Target, a GNAT family N-acetyltransferase from an Alphaproteobacteria bacterium: MMATLIRRATADDAARIGAIARAAYAKYVSRIGREPAPMVADFAGHIAAEHVVVVKTAGVVDGYMVAWAETDAYFVDNIAVGPARQGRGLGRKLMAHAADEAKRRHLPAIRLYTNAAMTENLSMYAHMEFIETHRVVEKGFARVYMRWTVPAGEK

Starting design, a minibinder of 94 residues: MSEIERLKAEIRELQRRFLAAEDDPEEQERLAEELLARFRALKEAQIAAGEFKAEPDPFGDEEGGESIAQIESSDGRYYLSYTDADGYVWYLDP

Predicted starting complex, target first:
């Protein structure tokens, strides 16, 4: 599919978003020993706060991003693409949207974290030129924080 | 009206129809092909006029291929992102 739509999520999207999160993160349950935070997240609350966008192709929601502005970065809380649609650049399109939002808000960076056991994500973000900033245990999860700096020509 | 301005107007009209067809995937696919054709023509016209400006896709170091994304900004307006076959991206604000 060559055309996508990224729009703010509505309450009608909540069930589909939850299903995508459960499908996309299911493989990490055995590695972590519990469900990752996105599998149990309050998507309805995030949608009401306008923190969620969805990506649609051919009339179907295939991915989502939960993100919001912080003082010094645009924070991406979680991002997922349904397993059947992975490898088609939808996650990169969502991240490009985060970069545009950071630029529009005059924020210097995108910041995110992933679990240390999600080694595929660590590799992917490093390929996108995210740089690890620190590691921390939060709420029993081993989290790796990473930062992508908005290019200087945009400041 | 210049060719560039005419192409931009056609793209905005196609974008409006694409958004209105959110629940009609066959119509969306057809409109997407028309949008791609217009962006290719716009790129050629901008190159010929010496006005072509595009950015590298900051996250586009994987599979190539043309694409269009229609994106709702936080103020509720939609803008278009076009990525060409070489991985450069540019935007058309409404």
């Amino acid at each position: 599919m060559m055309a996508t739509l990224i729009r703010r999520a509505t309450a009608d999207d909540a069930a589909r978003i939850g299903a995508i999160a459960r499908a996309a993160y299911a493989k990490y349950v055995s590695r972590i020993g519990r469900e990752p935070a996105p599998m149990v997240a309050d998507f309805a609350g995030h949608i009401a706060a306008e923190h969620v966008v969805v990506v649609k192709t051919a009339g179907v929601v295939d991915g989502y991003m939960v993100a919001w502005a912080e003082t010094d970065a645009y924070f991406v809380d979680n991002i997922a693409v349904g397993p059947a649609r992975q490898g088609r650049g939808l996650g990169r399109k969502l991240m490009a949207h985060a970069a545009d939002e950071a630029k529009r808000r005059h924020l210097p960076a995108i910041r995110l974290y992933t679990n240390a056991a999600m080694t595929e994500n660590l590799s992917m973000y490093a390929h996108m030129e995210f740089i690890e900033t620190h590691r921390v245990v939060e709420k029993g999860f081993a989290r790796v924080y990473m930062r992508w700096t908005v290019p200087a020509g945009e400041k | 009206m210049s060719e560039i301005e005419r192409l931009k107007a056609e793209i905005r009209e196609l974008q409006r129809r694409f958004l209105a067809a959110e629940d009609d995937p066959e119509e969306q696919e057809r409109l997407a092909e028309e949008l791609l054709a217009r962006f290719r023509a716009l790129k050629e016209a901008q190159i010929a006029a010496g006005e072509f400006k595009a950015e590298p896709d900051p996250f586009g170091d994987e599979e190539g291929g043309e694409s269009i994304a229609q994106i709702e900004s936080s103020d509720g307006r939609y803008y278009l992102s076009y990525t060409d076959a070489d991985g450069y991206v540019w935007y058309l604000d409404p």

The site spans the target's N-terminal strand, roughly M2 to R8, and a helix running from R92 to R105, with M128, F130 and W148 nearby. The binder lays its first strand alongside the target's strand, while its helices and a long loop reach the surrounding surface. The structures and outcomes described here are predictions, with no binding experiments behind them.

Each mutant is compared with the reference, the best design up to that point, which at first is the starting design. Mutations are always in the binder.

What does I68L, in the binder's first strand, do to predicted binding?

Result: The calculation sees little difference, and the reference keeps I68. Isoleucine and leucine make the same backbone hydrogen bonds with target M2 and T4. Because these bonds belong to the main chain, a swap between similar side chains can plausibly leave them undisturbed.

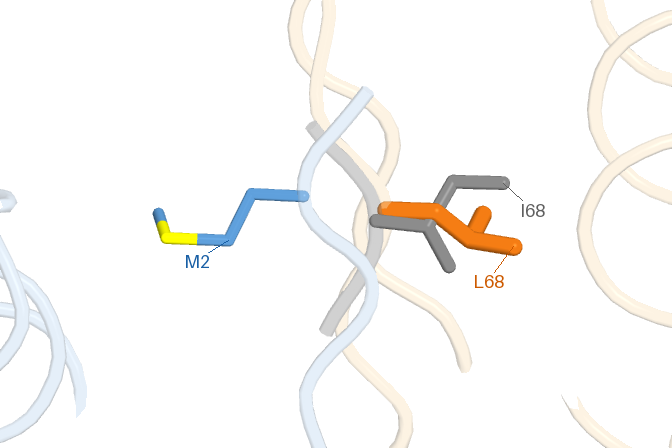
I68L near target M2, with the old side chain in gray, the new one in orange and the target in blue. The close-ups each come from a single predicted structure, whose polar contacts are dashed; some don't hold up in repeat predictions, and the text doesn't count them.

How does Y78F, in the second strand, compare?

Result: This mutant is favored by the calculation and becomes the reference. Tyrosine lies against target L5 and R7, whereas phenylalanine, lacking the hydroxyl, keeps only L5. Elsewhere, binder Q70 meets target L5, binder D23 forms a salt bridge with target K56, and the backbone of binder S74 hydrogen-bonds to target E101. Binder Y91 no longer rests against target D100. A wholly nonpolar ring may suit the leucine better, though the surrounding adjustments could also contribute.

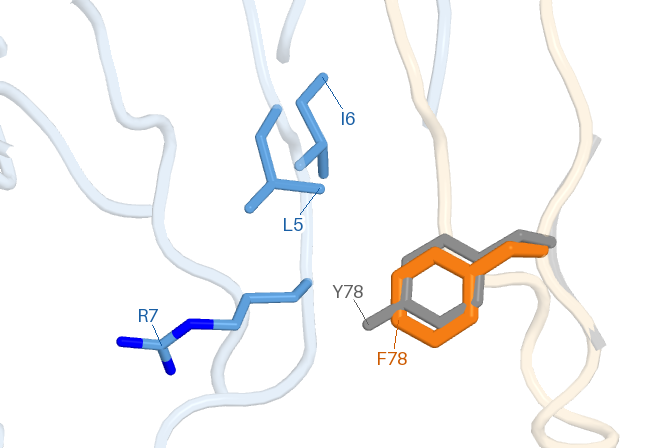
Y78F with target L5, I6 and R7.

What happens with Q70R, in the first strand?

Result: Q70R is strongly disfavored by the calculation. Glutamine pairs through its backbone with target T4 and I6 and sets its side chain against target L5. With arginine, the binder cannot be placed reliably, so there are no new contacts to interpret. A long, positive side chain is probably a poor neighbor for that leucine, especially with target R7 and K56 close by.

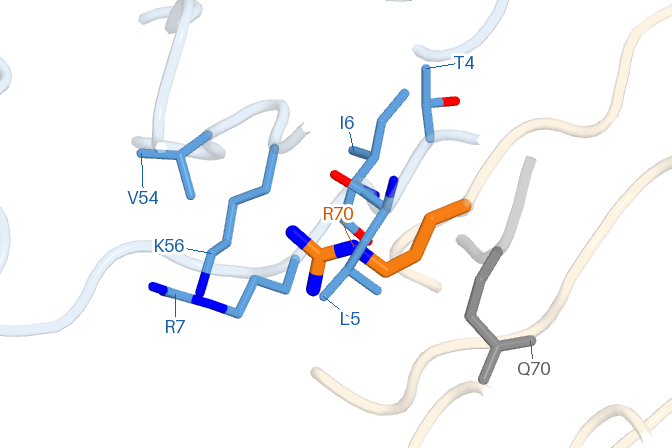
Q70R, overlaid on the reference's pose, with target T4, L5, I6, R7, V54 and K56.

And what about Q70L at the same position?

Result: Leucine is predicted to boost binding greatly, and the mutation joins Y78F in the reference. The partners are unchanged: target T4 and I6 for the backbone, target L5 for the side chain. The likely difference is in the chemistry of the contact. A polar amide is costly to shield from water, while one leucine against another buries hydrophobic surface without that cost.

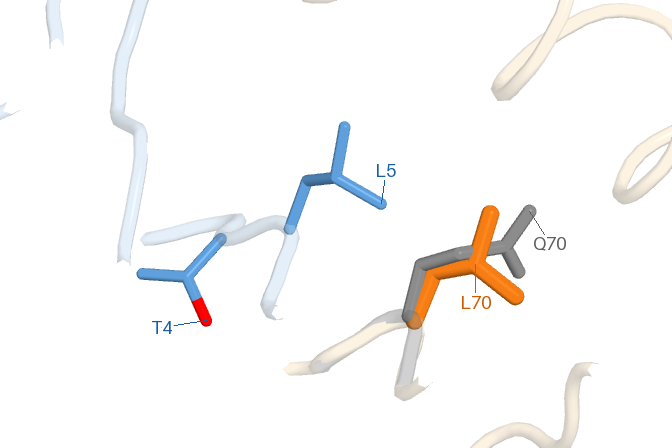
Q70L beside target T4 and L5.

Further along that strand, what is the effect of E72R?

Result: A large drop in binding is predicted, and E72 stays. The glutamate pairs its backbone with target I6, lies against target R7 and R8, hydrogen-bonds to the R8 backbone and forms a salt bridge with the R8 side chain. The mutant yields no dependable bound arrangement. Reversing the charge beside these arginines presumably turns attraction into repulsion.

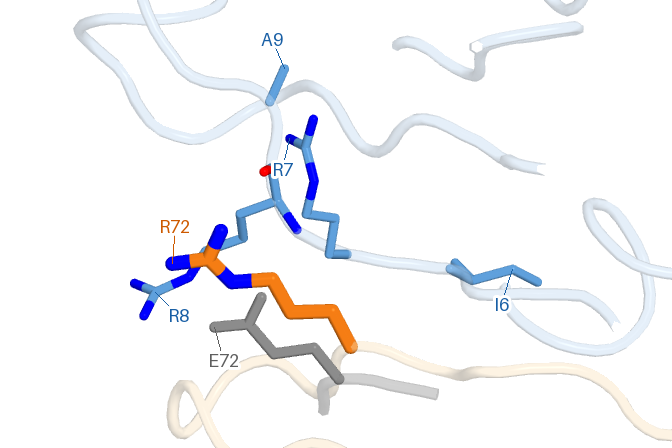
E72R, overlaid on the reference's pose, with target I6, R7, R8 and A9.

How does the calculation rate F59M, in the binder's long loop?

Result: It disfavors the mutant, so F59 is retained. The phenylalanine nestles among target R92, M95, A96, M128, F130 and W148. Methionine preserves the backbone hydrogen bond to target R92 and still reaches M95, A96 and W148, but it no longer lies against R92, M128 or F130. Both side chains are hydrophobic, which suggests that the broad aromatic ring fills this pocket better than a slender, flexible chain.

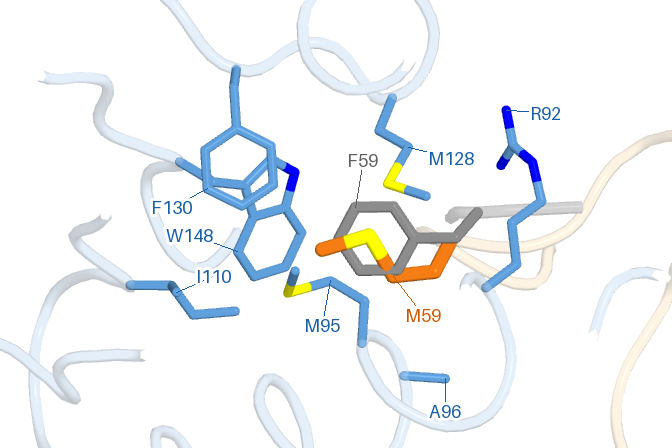
F59M among target R92, M95, A96, I110, M128, F130 and W148.

Back in the first strand, what does L70V do?

Result: Predicted binding is about level, and the reference keeps L70. Valine maintains both the backbone pairing with target T4 and I6 and the contact with target L5. A smaller branched hydrophobic side chain appears able to do the same job as leucine.

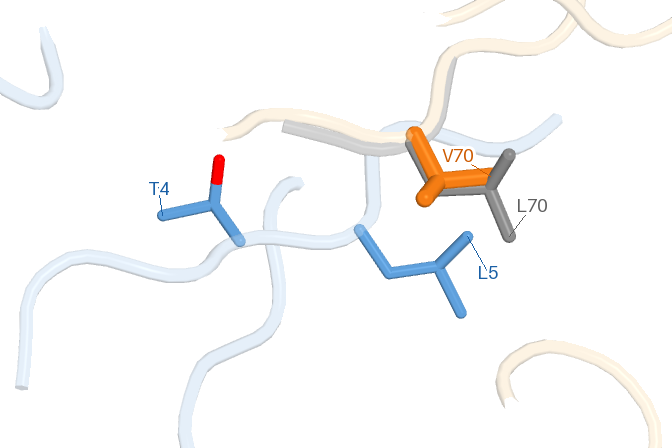
L70V next to target T4 and L5.

One residue along, how does I71D fare?

Result: The calculation strongly favors I71D, which is carried forward with Y78F/Q70L. Isoleucine touches target I6 and H97. Aspartate still touches I6 and now hydrogen-bonds to H97, although it also brings a negative charge close to target D100. Around it, binder E66 gains backbone pairing with target M2, binder S73 hydrogen-bonds to target E101, and binder Y79 trades its hydrogen bond to target D100 for contact with target R104.

A polar partner for the histidine, together with these adjustments, seems to outweigh the nearby like charge. Neighboring side chains on a strand point in opposite directions, which helps explain how positions 70 and 71 can prefer such different chemistry.

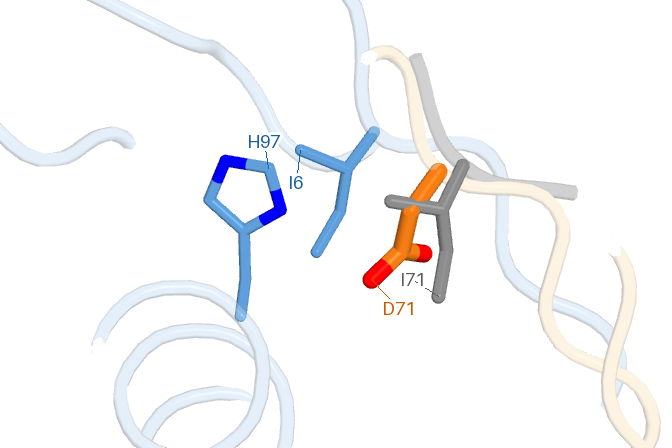
I71D with target I6 and H97.

What follows from F78R, in the second strand?

Result: This mutation is predicted to diminish binding sharply and is set aside. Phenylalanine rests against target L5, while the arginine mutant finds no trustworthy placement on the target. Replacing the ring with a charged group probably disrupts the hydrophobic cluster that binder L19, L70 and F78 form around that leucine.

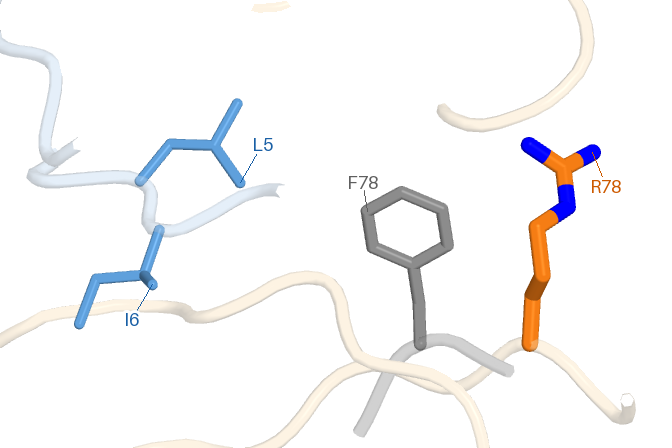
F78R near target L5 and I6.

How does G76V, in the same strand, affect the prediction?

Result: The mutant is heavily disfavored, and G76 remains. Glycine only grazes target R8, yet with valine the bound position becomes uncertain. So faint a contact does not explain the result. Glycine allows backbone angles that valine adopts poorly, so the mutation may distort the turn between the binder's first and second strands, or there may be no room for a side chain.

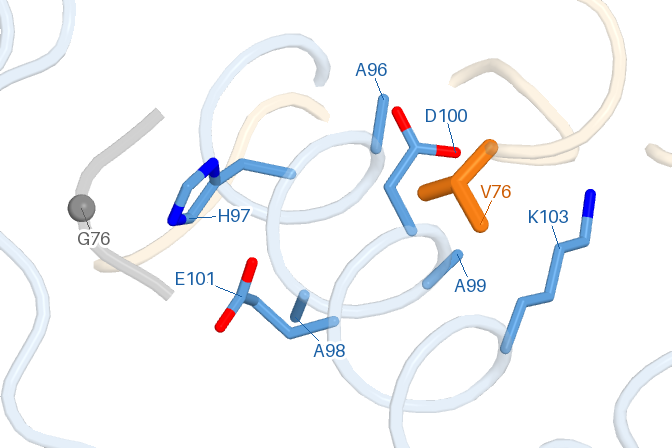
G76V, overlaid on the reference's pose, with target A96 to E101 and K103.

In the long loop, what comes of D61E?

Result: The calculation has no clear preference, so D61 stays. Either acid forms a salt bridge with target R92. The longer glutamate also lies against that arginine, as does binder F59 in this mutant, but the added contact brings no evident advantage. The flexible arginine can apparently accommodate an acid of either length.

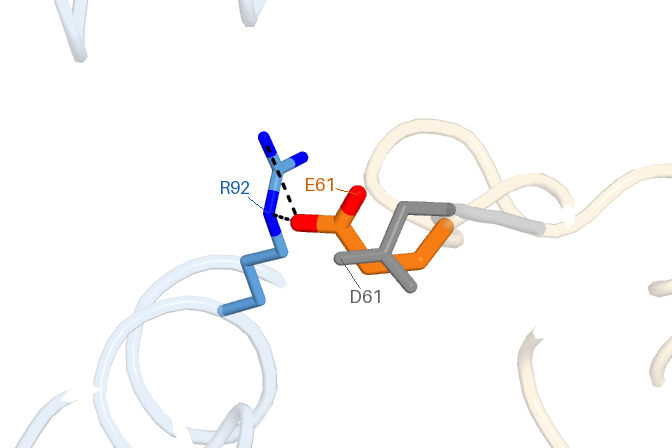
D61E beside target R92.

Returning to the second strand, how does F78N compare?

Result: Asparagine is predicted to diminish binding, and the reference keeps F78. The ring's contact with target L5 disappears, and the smaller polar side chain finds no lasting partner on the target. Binder L19 and L70 also come away from target L5, and binder D71 loses its hydrogen bond to target H97. The ring thus appears to support its neighbors as well as making its own contact, consistent with phenylalanine faring better than tyrosine, arginine or asparagine here.

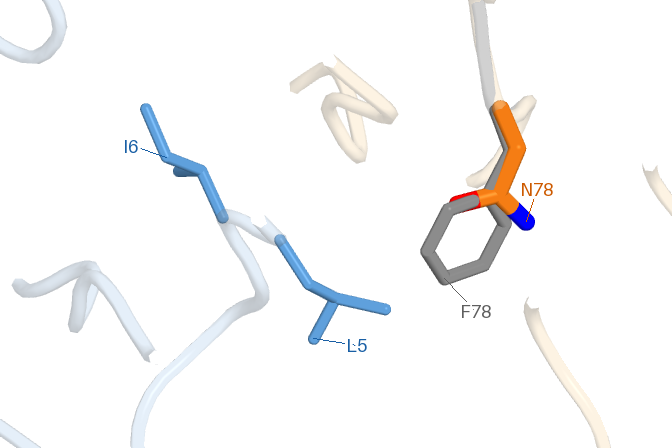
F78N near target L5 and I6.

What does Y79D do at the next position?

Result: Y79D is strongly disfavored by the calculation and is not kept. Tyrosine lies against target R104, whereas aspartate makes no consistent contact with the target. Binder F59 gains contact with target R92, but binder L19 leaves target L5, binder E66 unpairs from target M2, and binder S73 loses its hydrogen bond to target E101. Although an acid might seem a natural partner for arginine, no salt bridge forms. Aspartate may be too short, and it adds negative charge near target D100 and E101.

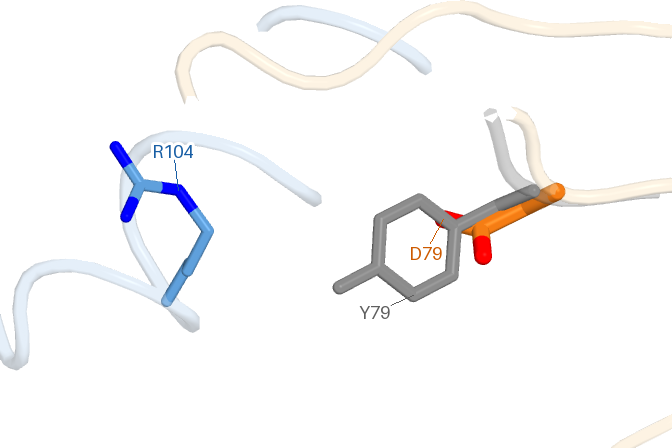
Y79D with target R104.

How is L70M, in the first strand, rated?

Result: Predicted binding diminishes with methionine, so L70 stays. The backbone still pairs with target T4 and I6, but the side chain loses target L5. Binder F78 picks up contact with target R7, while the links from binder D23, E66 and D71 to target K56, M2 and H97, respectively, are lost. Hydrophobicity alone seems insufficient at position 70: compact, branched leucine and valine fare better than the longer, flexible methionine.

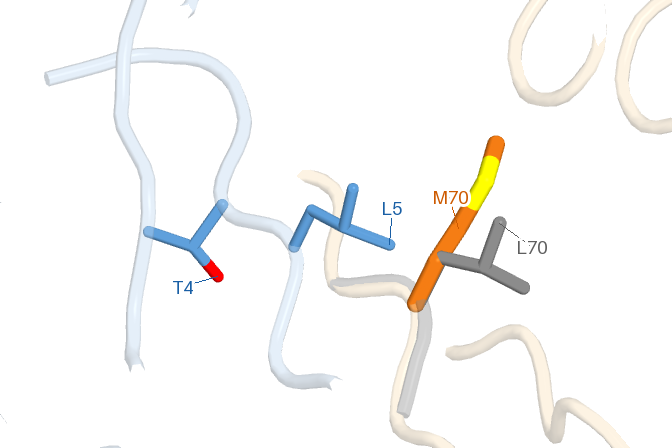
L70M next to target T4 and L5.

What is the effect of E66G, in the loop leading into the first strand?

Result: The calculation disfavors this mutant, and E66 is retained. Glutamate pairs through its backbone with target M2, while glycine only brushes target M1 and M2. The hydrogen bond from binder D71 to target H97 also goes. Glycine has the backbone groups needed for pairing, so the likely cause is its greater flexibility, which could let the end of the paired segment fray.

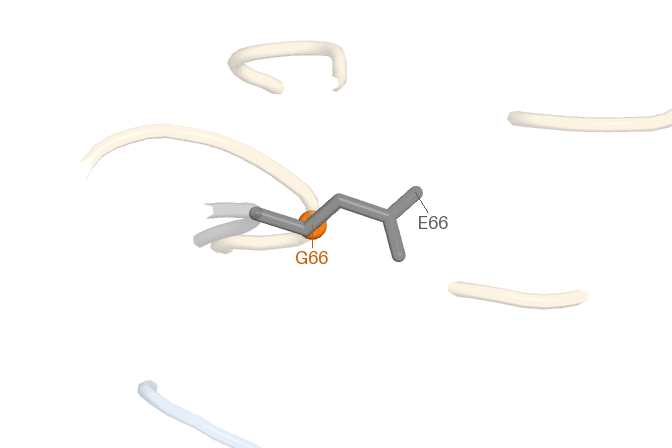
E66G, with no target residue close enough to be drawn.

The best design overall carries Q70L/I71D/Y78F. The calculation favors it over the starting design by a wide margin and models its interface with confidence.

Final design: MSEIERLKAEIRELQRRFLAAEDDPEEQERLAEELLARFRALKEAQIAAGEFKAEPDPFGDEEGGESIALDESSDGRFYLSYTDADGYVWYLDP

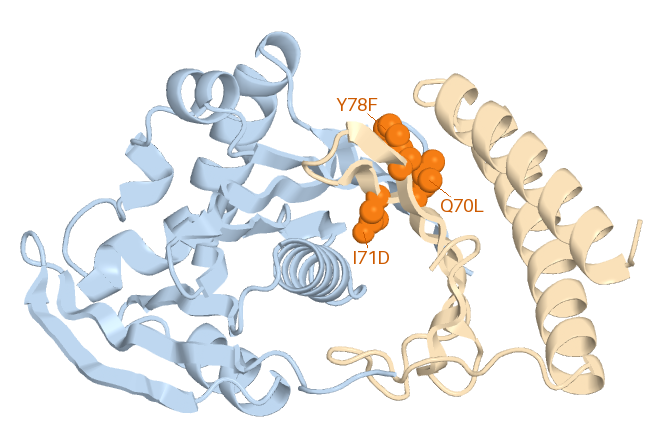
The whole final complex, with the target in pale blue, the binder in pale orange and the side chains that differ from the start as orange spheres.

Against this target, the predictions favor a binder that pairs its backbone with target M2, T4 and I6, here through binder positions 66, 68, 70 and 72. On one face of this pairing, they favor hydrophobic cover for target L5, with leucine or valine at binder position 70 and phenylalanine at 78. On the other face, they favor aspartate at binder position 71 for a hydrogen bond to target H97, and tyrosine at 79 against target R104.

The favored design also places binder F59 in the pocket lined by target M95, A96, I110, M128, F130 and W148. Its acids meet the target's basic residues: binder E72 with target R8, aspartate or glutamate at binder position 61 with target R92, and the untested binder E22 and D23 with the target's R7 and K56 patch.

The predictions argue against arginine at binder positions 70, 72 and 78, small polar or acidic replacements for the rings at 78 and 79, and methionine at 59 or 70. They also favor keeping glycine at binder position 76 while avoiding it at 66, where the backbone pairing begins.